Substitutions in a minibinder against a glycine cleavage system H-like protein

The starting design is a 67-residue minibinder that rests its second helix and a later loop against the glycine cleavage system H-like protein of Chlamydia pneumoniae. All structures and effects on binding described here are computed rather than measured.

Target: MWYSDYHVWILPVHERVVRLGLTEKMQKNLGAILHVDLPSVGSLCKEGEVLVILESSKSAIEVLSPVSGEVIDINLDLVDNPQKINEAPEGEGWLAVVRLDQDWDPSNLSLMDEE

Starting design: MTYREVREKTLELIEKYEAAGDKLMVRRAKAFLRFVDRHIAEYGPEALDEPFDVNFAIYGLSEEDFQ

Predicted starting complex, target first:
Amino acid sequence: MWYSDYHVWILPVHERVVRLGLTEKMQKNLGAILHVDLPSVGSLCKEGEVLVILESSKSAIEVLSPVSGEVIDINLDLVDNPQKINEAPEGEGWLAVVRLDQDWDPSNLSLMDEE
Amino acid sequence: MTYREVREKTLELIEKYEAAGDKLMVRRAKAFLRFVDRHIAEYGPEALDEPFDVNFAIYGLSEEDFQ
């Protein structure tokens, strides 16, 4: 699992396919999530562009994609259970799966599990 | 502006950005509409006539969008 400057973890699951979710550290700063605006399957995302909008009682938080590619899956369980982002952000609270446009280069990312 | 006027203008913004194909602004405006509607649901329909004082920018919107 790799950690980006966008506060999104990246888990390679197949060649050119990654799972994305919010880091534990980031979810602690957001408070209770009441709604998640997920992208459509089949849509394209670009690094640095809005992937997901999280909504709390007072604000919206834009989650930016750390990668470019096609959204091939989304966590529909979050529609009825947005609190899973708070409870298990690095597990059941995952956000999306993306098929990358190119071979992904993690050389600028870190493994934060040991820190 | 009141919550009622803000809600009405937000619906107009959603239509505007849908027609323009601006998907991000549609998502932002819909999130803001949900915030407004949650507030009304919490405080009752009388809240529609109360002054609105929340910063639009926290939803990626601007004051110009509401003029």

Along the binder's helix, Leu24 lies against target Val50, Ala31 against target Glu55, and Phe35 against target Lys58. The helix's arginines form salt bridges with the target's acids: Arg27 with Asp37, Arg28 with Glu62, and both Arg34 and Arg38 with Glu55. From the binder's loop, Ile58 and Tyr59 meet the target loop around Ser59. Each trial is compared with the current lead, the best design up to that point.

The first trial combines Leu24→Met and Ala31→Glu in the helix. For binding to the target, the pair is predicted to be strongly detrimental. The original residues touch target Val50 and Glu55, whereas the variant has no reliable placement. A glutamate beside Glu55 could be repelled, and flexible methionine may fit Val50 less well, but the two effects cannot be separated. The starting design remains the current lead.

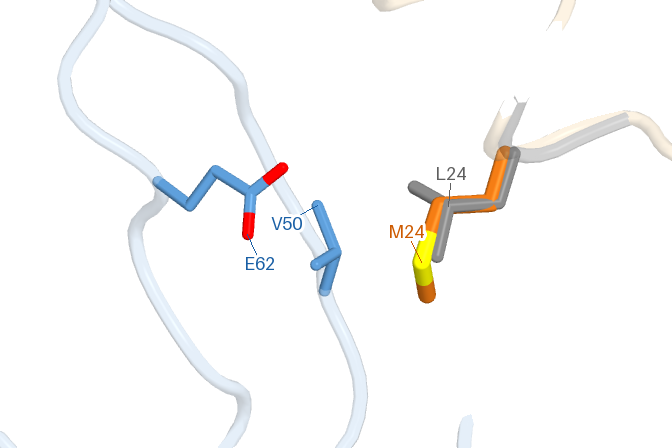
Leu24→Met near target Val50 and Glu62, overlaid on the earlier pose, with the old side chain gray, the new one orange and target residues blue. Only one of the repeated predictions is pictured each time, with dashes for its possible hydrogen bonds; the text counts only contacts that most of the models share.

The next trial pairs His39→Glu in the helix with Ile58→Met in the loop. Incorporating both is expected to boost affinity. Position 39 makes no lasting target contact before or after. Met58 keeps the contact with target Ser59 and adds a backbone-to-backbone hydrogen bond with target Ala60. Binder Arg38 also gains contact with target Leu34, and binder Tyr59 with target Lys58. Unbranched methionine may let the loop settle closer, though neither substitution is tested alone. Both are carried forward.

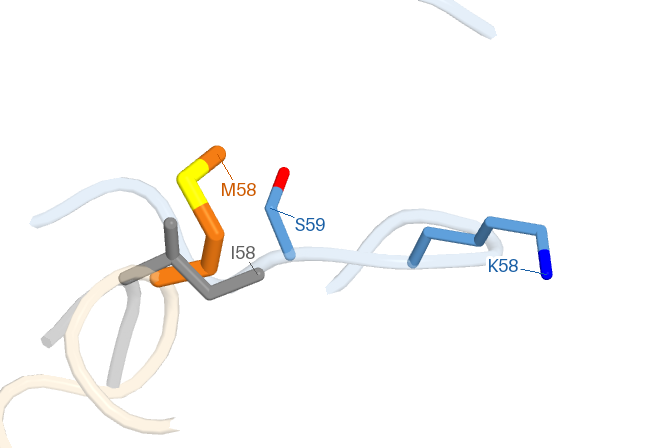
Ile58→Met with target Lys58 and Ser59.

Leu24→Val probably leaves the binder holding the target far less tightly, according to the prediction. Leucine makes a hydrophobic contact with target Val50, and with valine no dependable complex emerges. Valine is shorter and less suited to a helix, so lost reach or a less stable helix could be responsible. Leu24 stays.

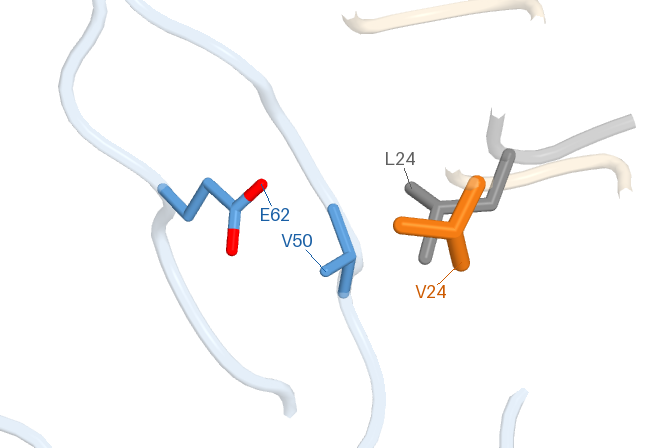
Leu24→Val with target Val50 and Glu62.

With Arg28→Phe, the modelled binder may well bind much less avidly. Arginine pairs with target Glu62, while the phenylalanine variant finds no clear position on the target. An uncharged ring cannot form that salt bridge, which suggests that charge matters here. Arg28 is retained.

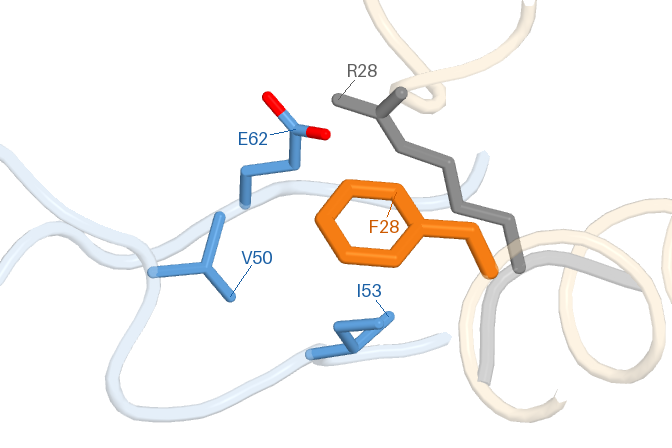
Arg28→Phe with target Val50, Ile53 and Glu62.

Val54→Phe, in the binder's loop, is computed to be beneficial for binding. Valine has no consistent contact with the target, and the larger phenylalanine just grazes target Lys58. So light a touch does not fully explain the gain. Phe54 becomes part of the current lead.

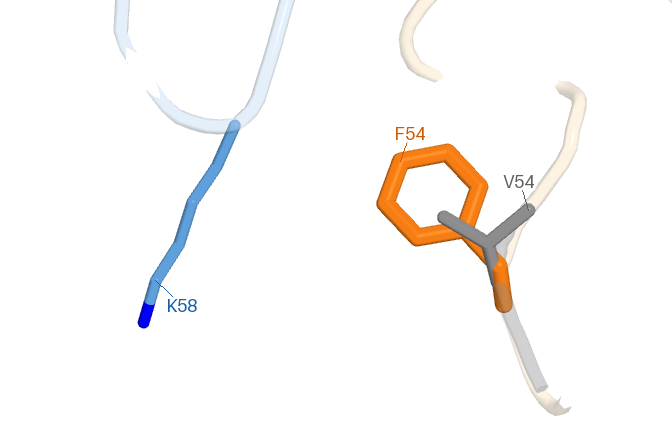
Val54→Phe with target Lys58.

Incorporating Ala31→His and Arg38→Leu together is predicted to reduce affinity sharply. In the current lead, Ala31 sits against target Glu55. Arg38 forms a salt bridge with that same glutamate, leans on target Leu34 and hydrogen-bonds to the backbone of target Ser56. The variant cannot be placed with confidence. Leucine can supply neither polar interaction, and histidine may crowd the space that alanine occupies, so either could contribute. Neither is kept.

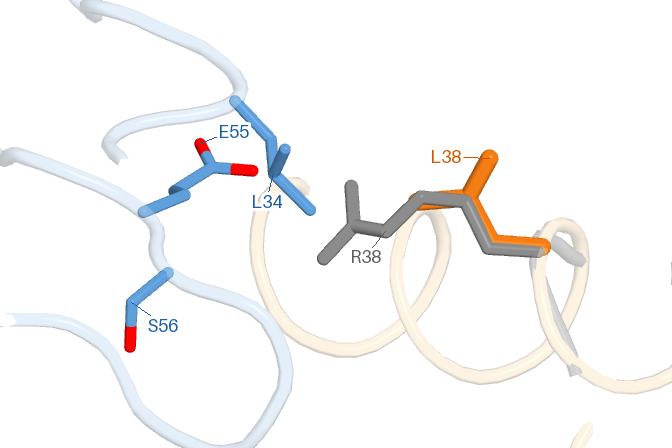
Arg38→Leu overlaid on the earlier pose, with target Leu34, Glu55 and Ser56.

Tyr59→Asn probably leaves the modelled binder far less tightly bound. The tyrosine lies along target Lys58, Ser59 and Ala60 and hydrogen-bonds to the backbone of Ser59. With asparagine, the binding arrangement is uncertain. This small polar side chain can form hydrogen bonds, but it presumably cannot replace the broad surface of a ring. The current lead is unchanged.

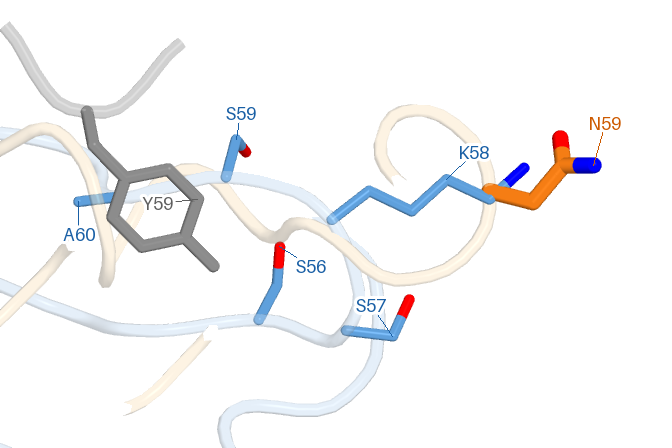
Tyr59→Asn overlaid on the earlier pose, with target residues Ser56 through Ala60.

With Arg27→Gln, the binder is expected to bind much less avidly. Arg27 forms a salt bridge with target Asp37, hydrogen-bonds to the backbones of target Asp37 and Leu51, and rests on target Ile53. The variant yields no trustworthy complex. Glutamine is polar, but being shorter and neutral it is unlikely to sustain that network. Arg27 stays.

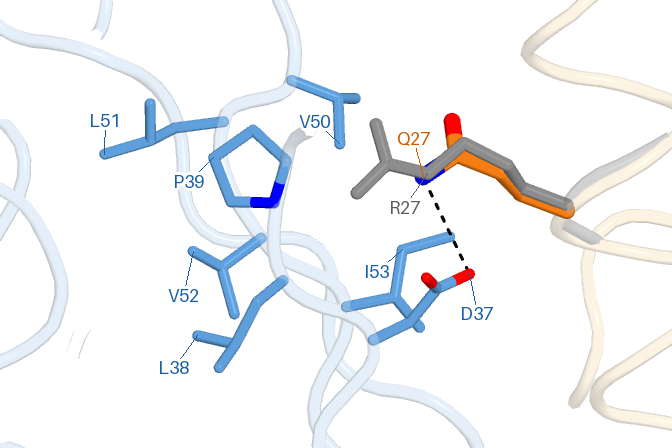
Arg27→Gln with nearby target residues, including Asp37, Leu51 and Ile53.

The next trial joins Arg34→Lys with Arg38→Leu. For predicted binding, the combination is highly detrimental. Arg34 lies against target His35 and shares target Glu55 with Arg38, and the variant has no well-defined bound position. Lysine keeps the charge but lacks arginine's flat, hydrogen-bonding guanidinium group, while leucine again removes the polar group at position 38. Since Arg38→Leu also appears in an earlier unfavorable pair, lysine's own effect remains unknown. Both are set aside.

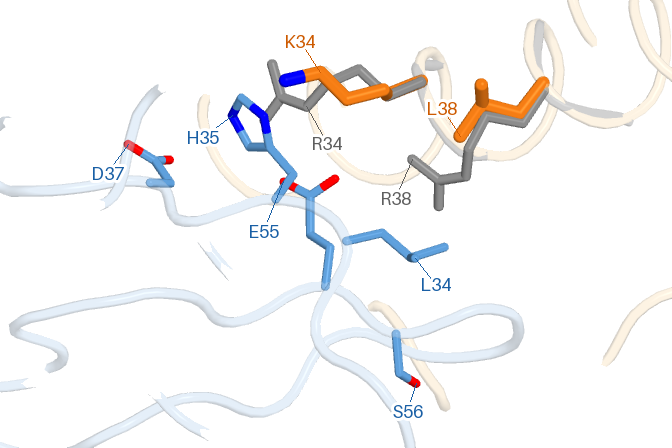
Arg34→Lys and Arg38→Leu overlaid on the earlier pose, with target Leu34, His35, Asp37, Glu55 and Ser56.

Incorporating Ala31→Lys and Met58→Ser is computed to reduce affinity greatly. Ala31 touches target Glu55 and Met58 engages target Ser59 and Ala60, but the variant's contacts cannot be assigned reliably. Lysine might seem a good partner for Glu55, yet it would add bulk and positive charge near binder Arg34 and Arg38. Serine, meanwhile, offers less packing surface than methionine. Either explanation is plausible, and neither substitution is adopted.

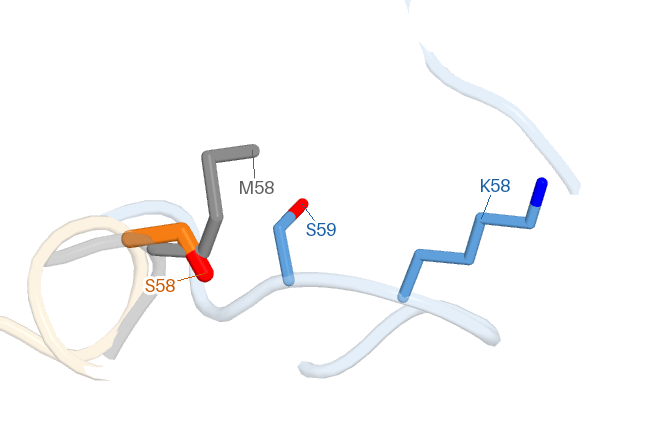
Met58→Ser overlaid on the earlier pose, with target Lys58 and Ser59.

Together, Arg34→Tyr and Arg38→Asp probably leave the binder much less tightly attached in the prediction. Both arginines pair with target Glu55 in the current lead, and no convincing complex forms without them. Removing two positive charges and adding a negative one likely turns local attraction into repulsion. Both arginines remain.

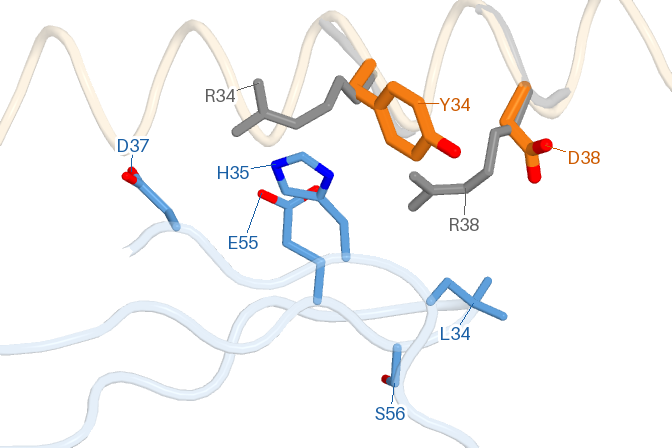
Arg34→Tyr and Arg38→Asp overlaid on the earlier pose, with target Leu34, His35, Asp37, Glu55 and Ser56.

With Phe56→Tyr and Tyr59→Phe in the loop, the modelled binder may well bind more avidly. Neither ring at position 56 makes a persistent target contact. Phe59 still lies along target Lys58, Ser59 and Ala60, although the hydrogen bond to the Ser59 backbone is gone. Taken with the asparagine result, this suggests that the ring matters more than the hydrogen bond. The contacts do not explain the gain itself, which belongs to the pair. Both enter the current lead.

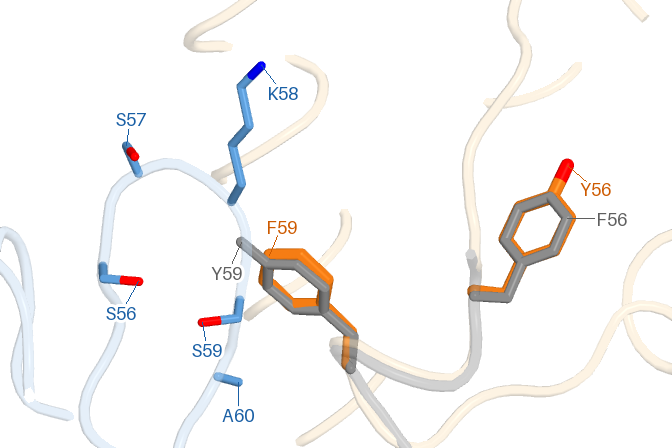
Phe56→Tyr and Tyr59→Phe with target residues Ser56 through Ala60.

For binding to the target, Arg38→Phe is predicted to be severely detrimental. In the current lead, Arg38 no longer shows its salt bridge with target Glu55, but still touches target Leu34 and hydrogen-bonds to the backbone of target Ser56. The variant's placement is unresolved. Phenylalanine could offer packing but has no side-chain hydrogen-bond donor, so a long polar side chain seems to be preferred. Arg38 is kept.

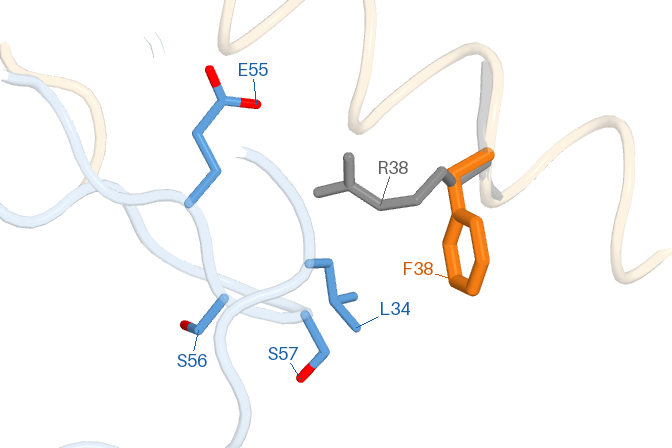
Arg38→Phe overlaid on the earlier pose, with target Leu34, Glu55, Ser56 and Ser57.

Incorporating Phe54→Tyr is expected to reduce affinity steeply. Phe54 only brushes target Lys58, yet adding a hydroxyl leaves no credible bound arrangement. The contacts do not account for so large an effect. Phe54 stays.

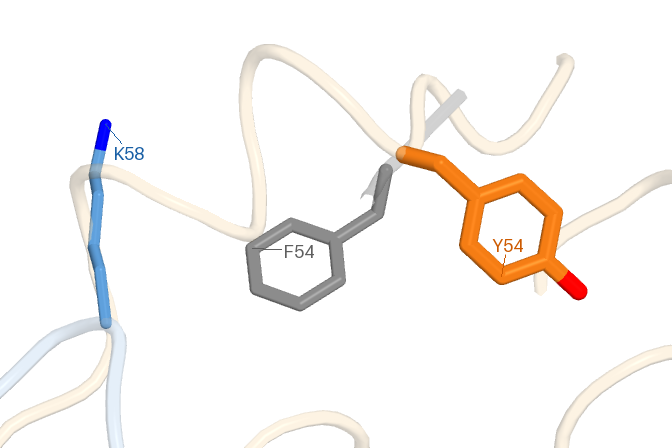
Phe54→Tyr overlaid on the earlier pose, with target Lys58.

Arg34→Ile probably leaves the modelled binder gripping the target far less tightly. Arginine lies against target His35 and pairs with target Glu55, whereas the isoleucine variant cannot be positioned reliably. A short, branched hydrocarbon presumably lacks both the reach and the charge for this site. Arg34 is retained.

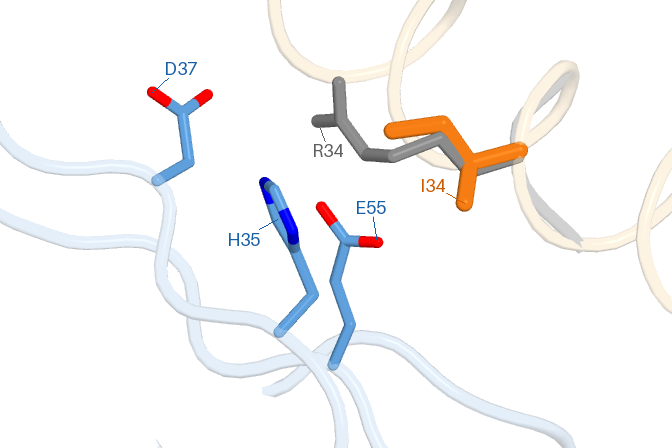
Arg34→Ile overlaid on the earlier pose, with target His35, Asp37 and Glu55.

With Arg27→Trp, the prediction is that the binder may well bind far less avidly. Arg27 links target Asp37, Leu51 and Ile53, and the variant has no clearly defined interface. Tryptophan is bulky and neutral, with a single side-chain donor. Glutamine also fares poorly here, which points to a need for arginine's charge and multiple donors. The current lead stands.

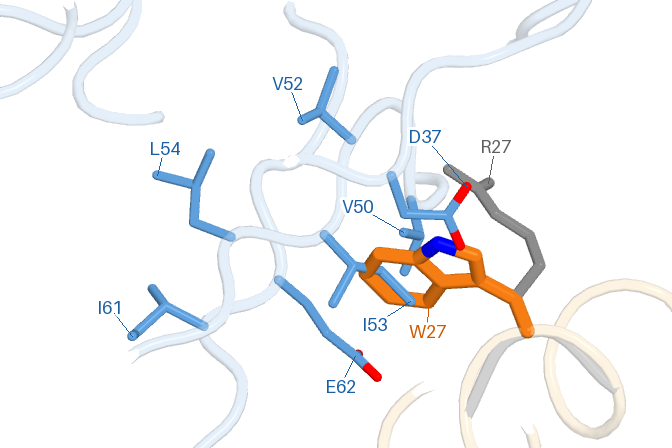
Arg27→Trp overlaid on the earlier pose, with target residues including Asp37, Val50, Ile53 and Glu62.

Arg28→Glu combined with Phe35→Ile is computed to be strongly detrimental to binding. Arg28 pairs with target Glu62 and Phe35 covers target Ser57 and Lys58, while the variant gives no secure placement. Glutamate could repel Glu62, consistent with the earlier loss when Arg28 is replaced, and isoleucine may cover the target loop less well. Their separate shares are unknown, and neither is carried forward.

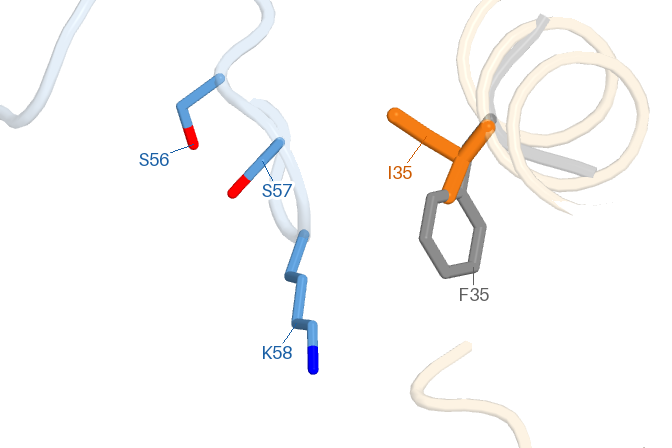
Phe35→Ile overlaid on the earlier pose, with target Ser56, Ser57 and Lys58.

The best design overall carries His39→Glu, Val54→Phe, Phe56→Tyr, Ile58→Met and Tyr59→Phe. It is predicted to bind far better than the starting design, and its interface is modelled with confidence.

Final design: MTYREVREKTLELIEKYEAAGDKLMVRRAKAFLRFVDREIAEYGPEALDEPFDFNYAMFGLSEEDFQ

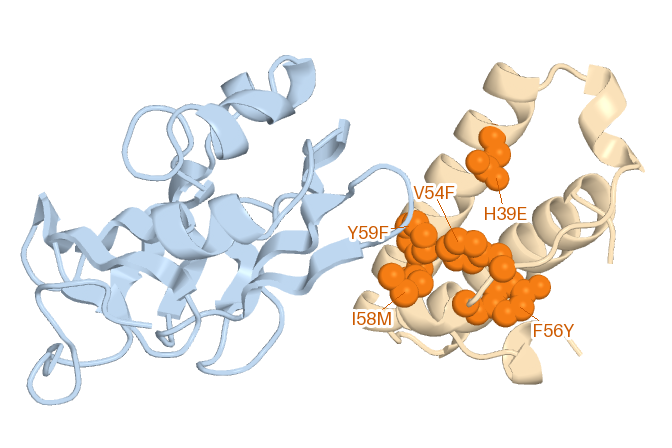
The final complex, with the target pale blue, the binder pale orange and the side chains that differ from the start as orange spheres.

Against this target, the predictions favor a helix that presents arginines to an acidic surface: Arg27 to Asp37 and the nearby backbone, Arg28 to Glu62, Arg34 to His35 and Glu55, and Arg38 to Leu34 and the Ser56 backbone. They disfavor the neutral and acidic replacements tried at these positions, and prefer leucine to valine at binder position 24, opposite target Val50. Small Ala31 and aromatic Phe35 are the safer choices on the binder, although both are changed only in pairs.

In the binder's loop, the predictions favor nonpolar side chains along target Lys58 to Ala60: phenylalanine at 54 and, on the evidence of paired substitutions, methionine at 58 and phenylalanine at 59. They argue against adding a hydroxyl to the ring at 54 or trading the ring at 59 for a small polar side chain.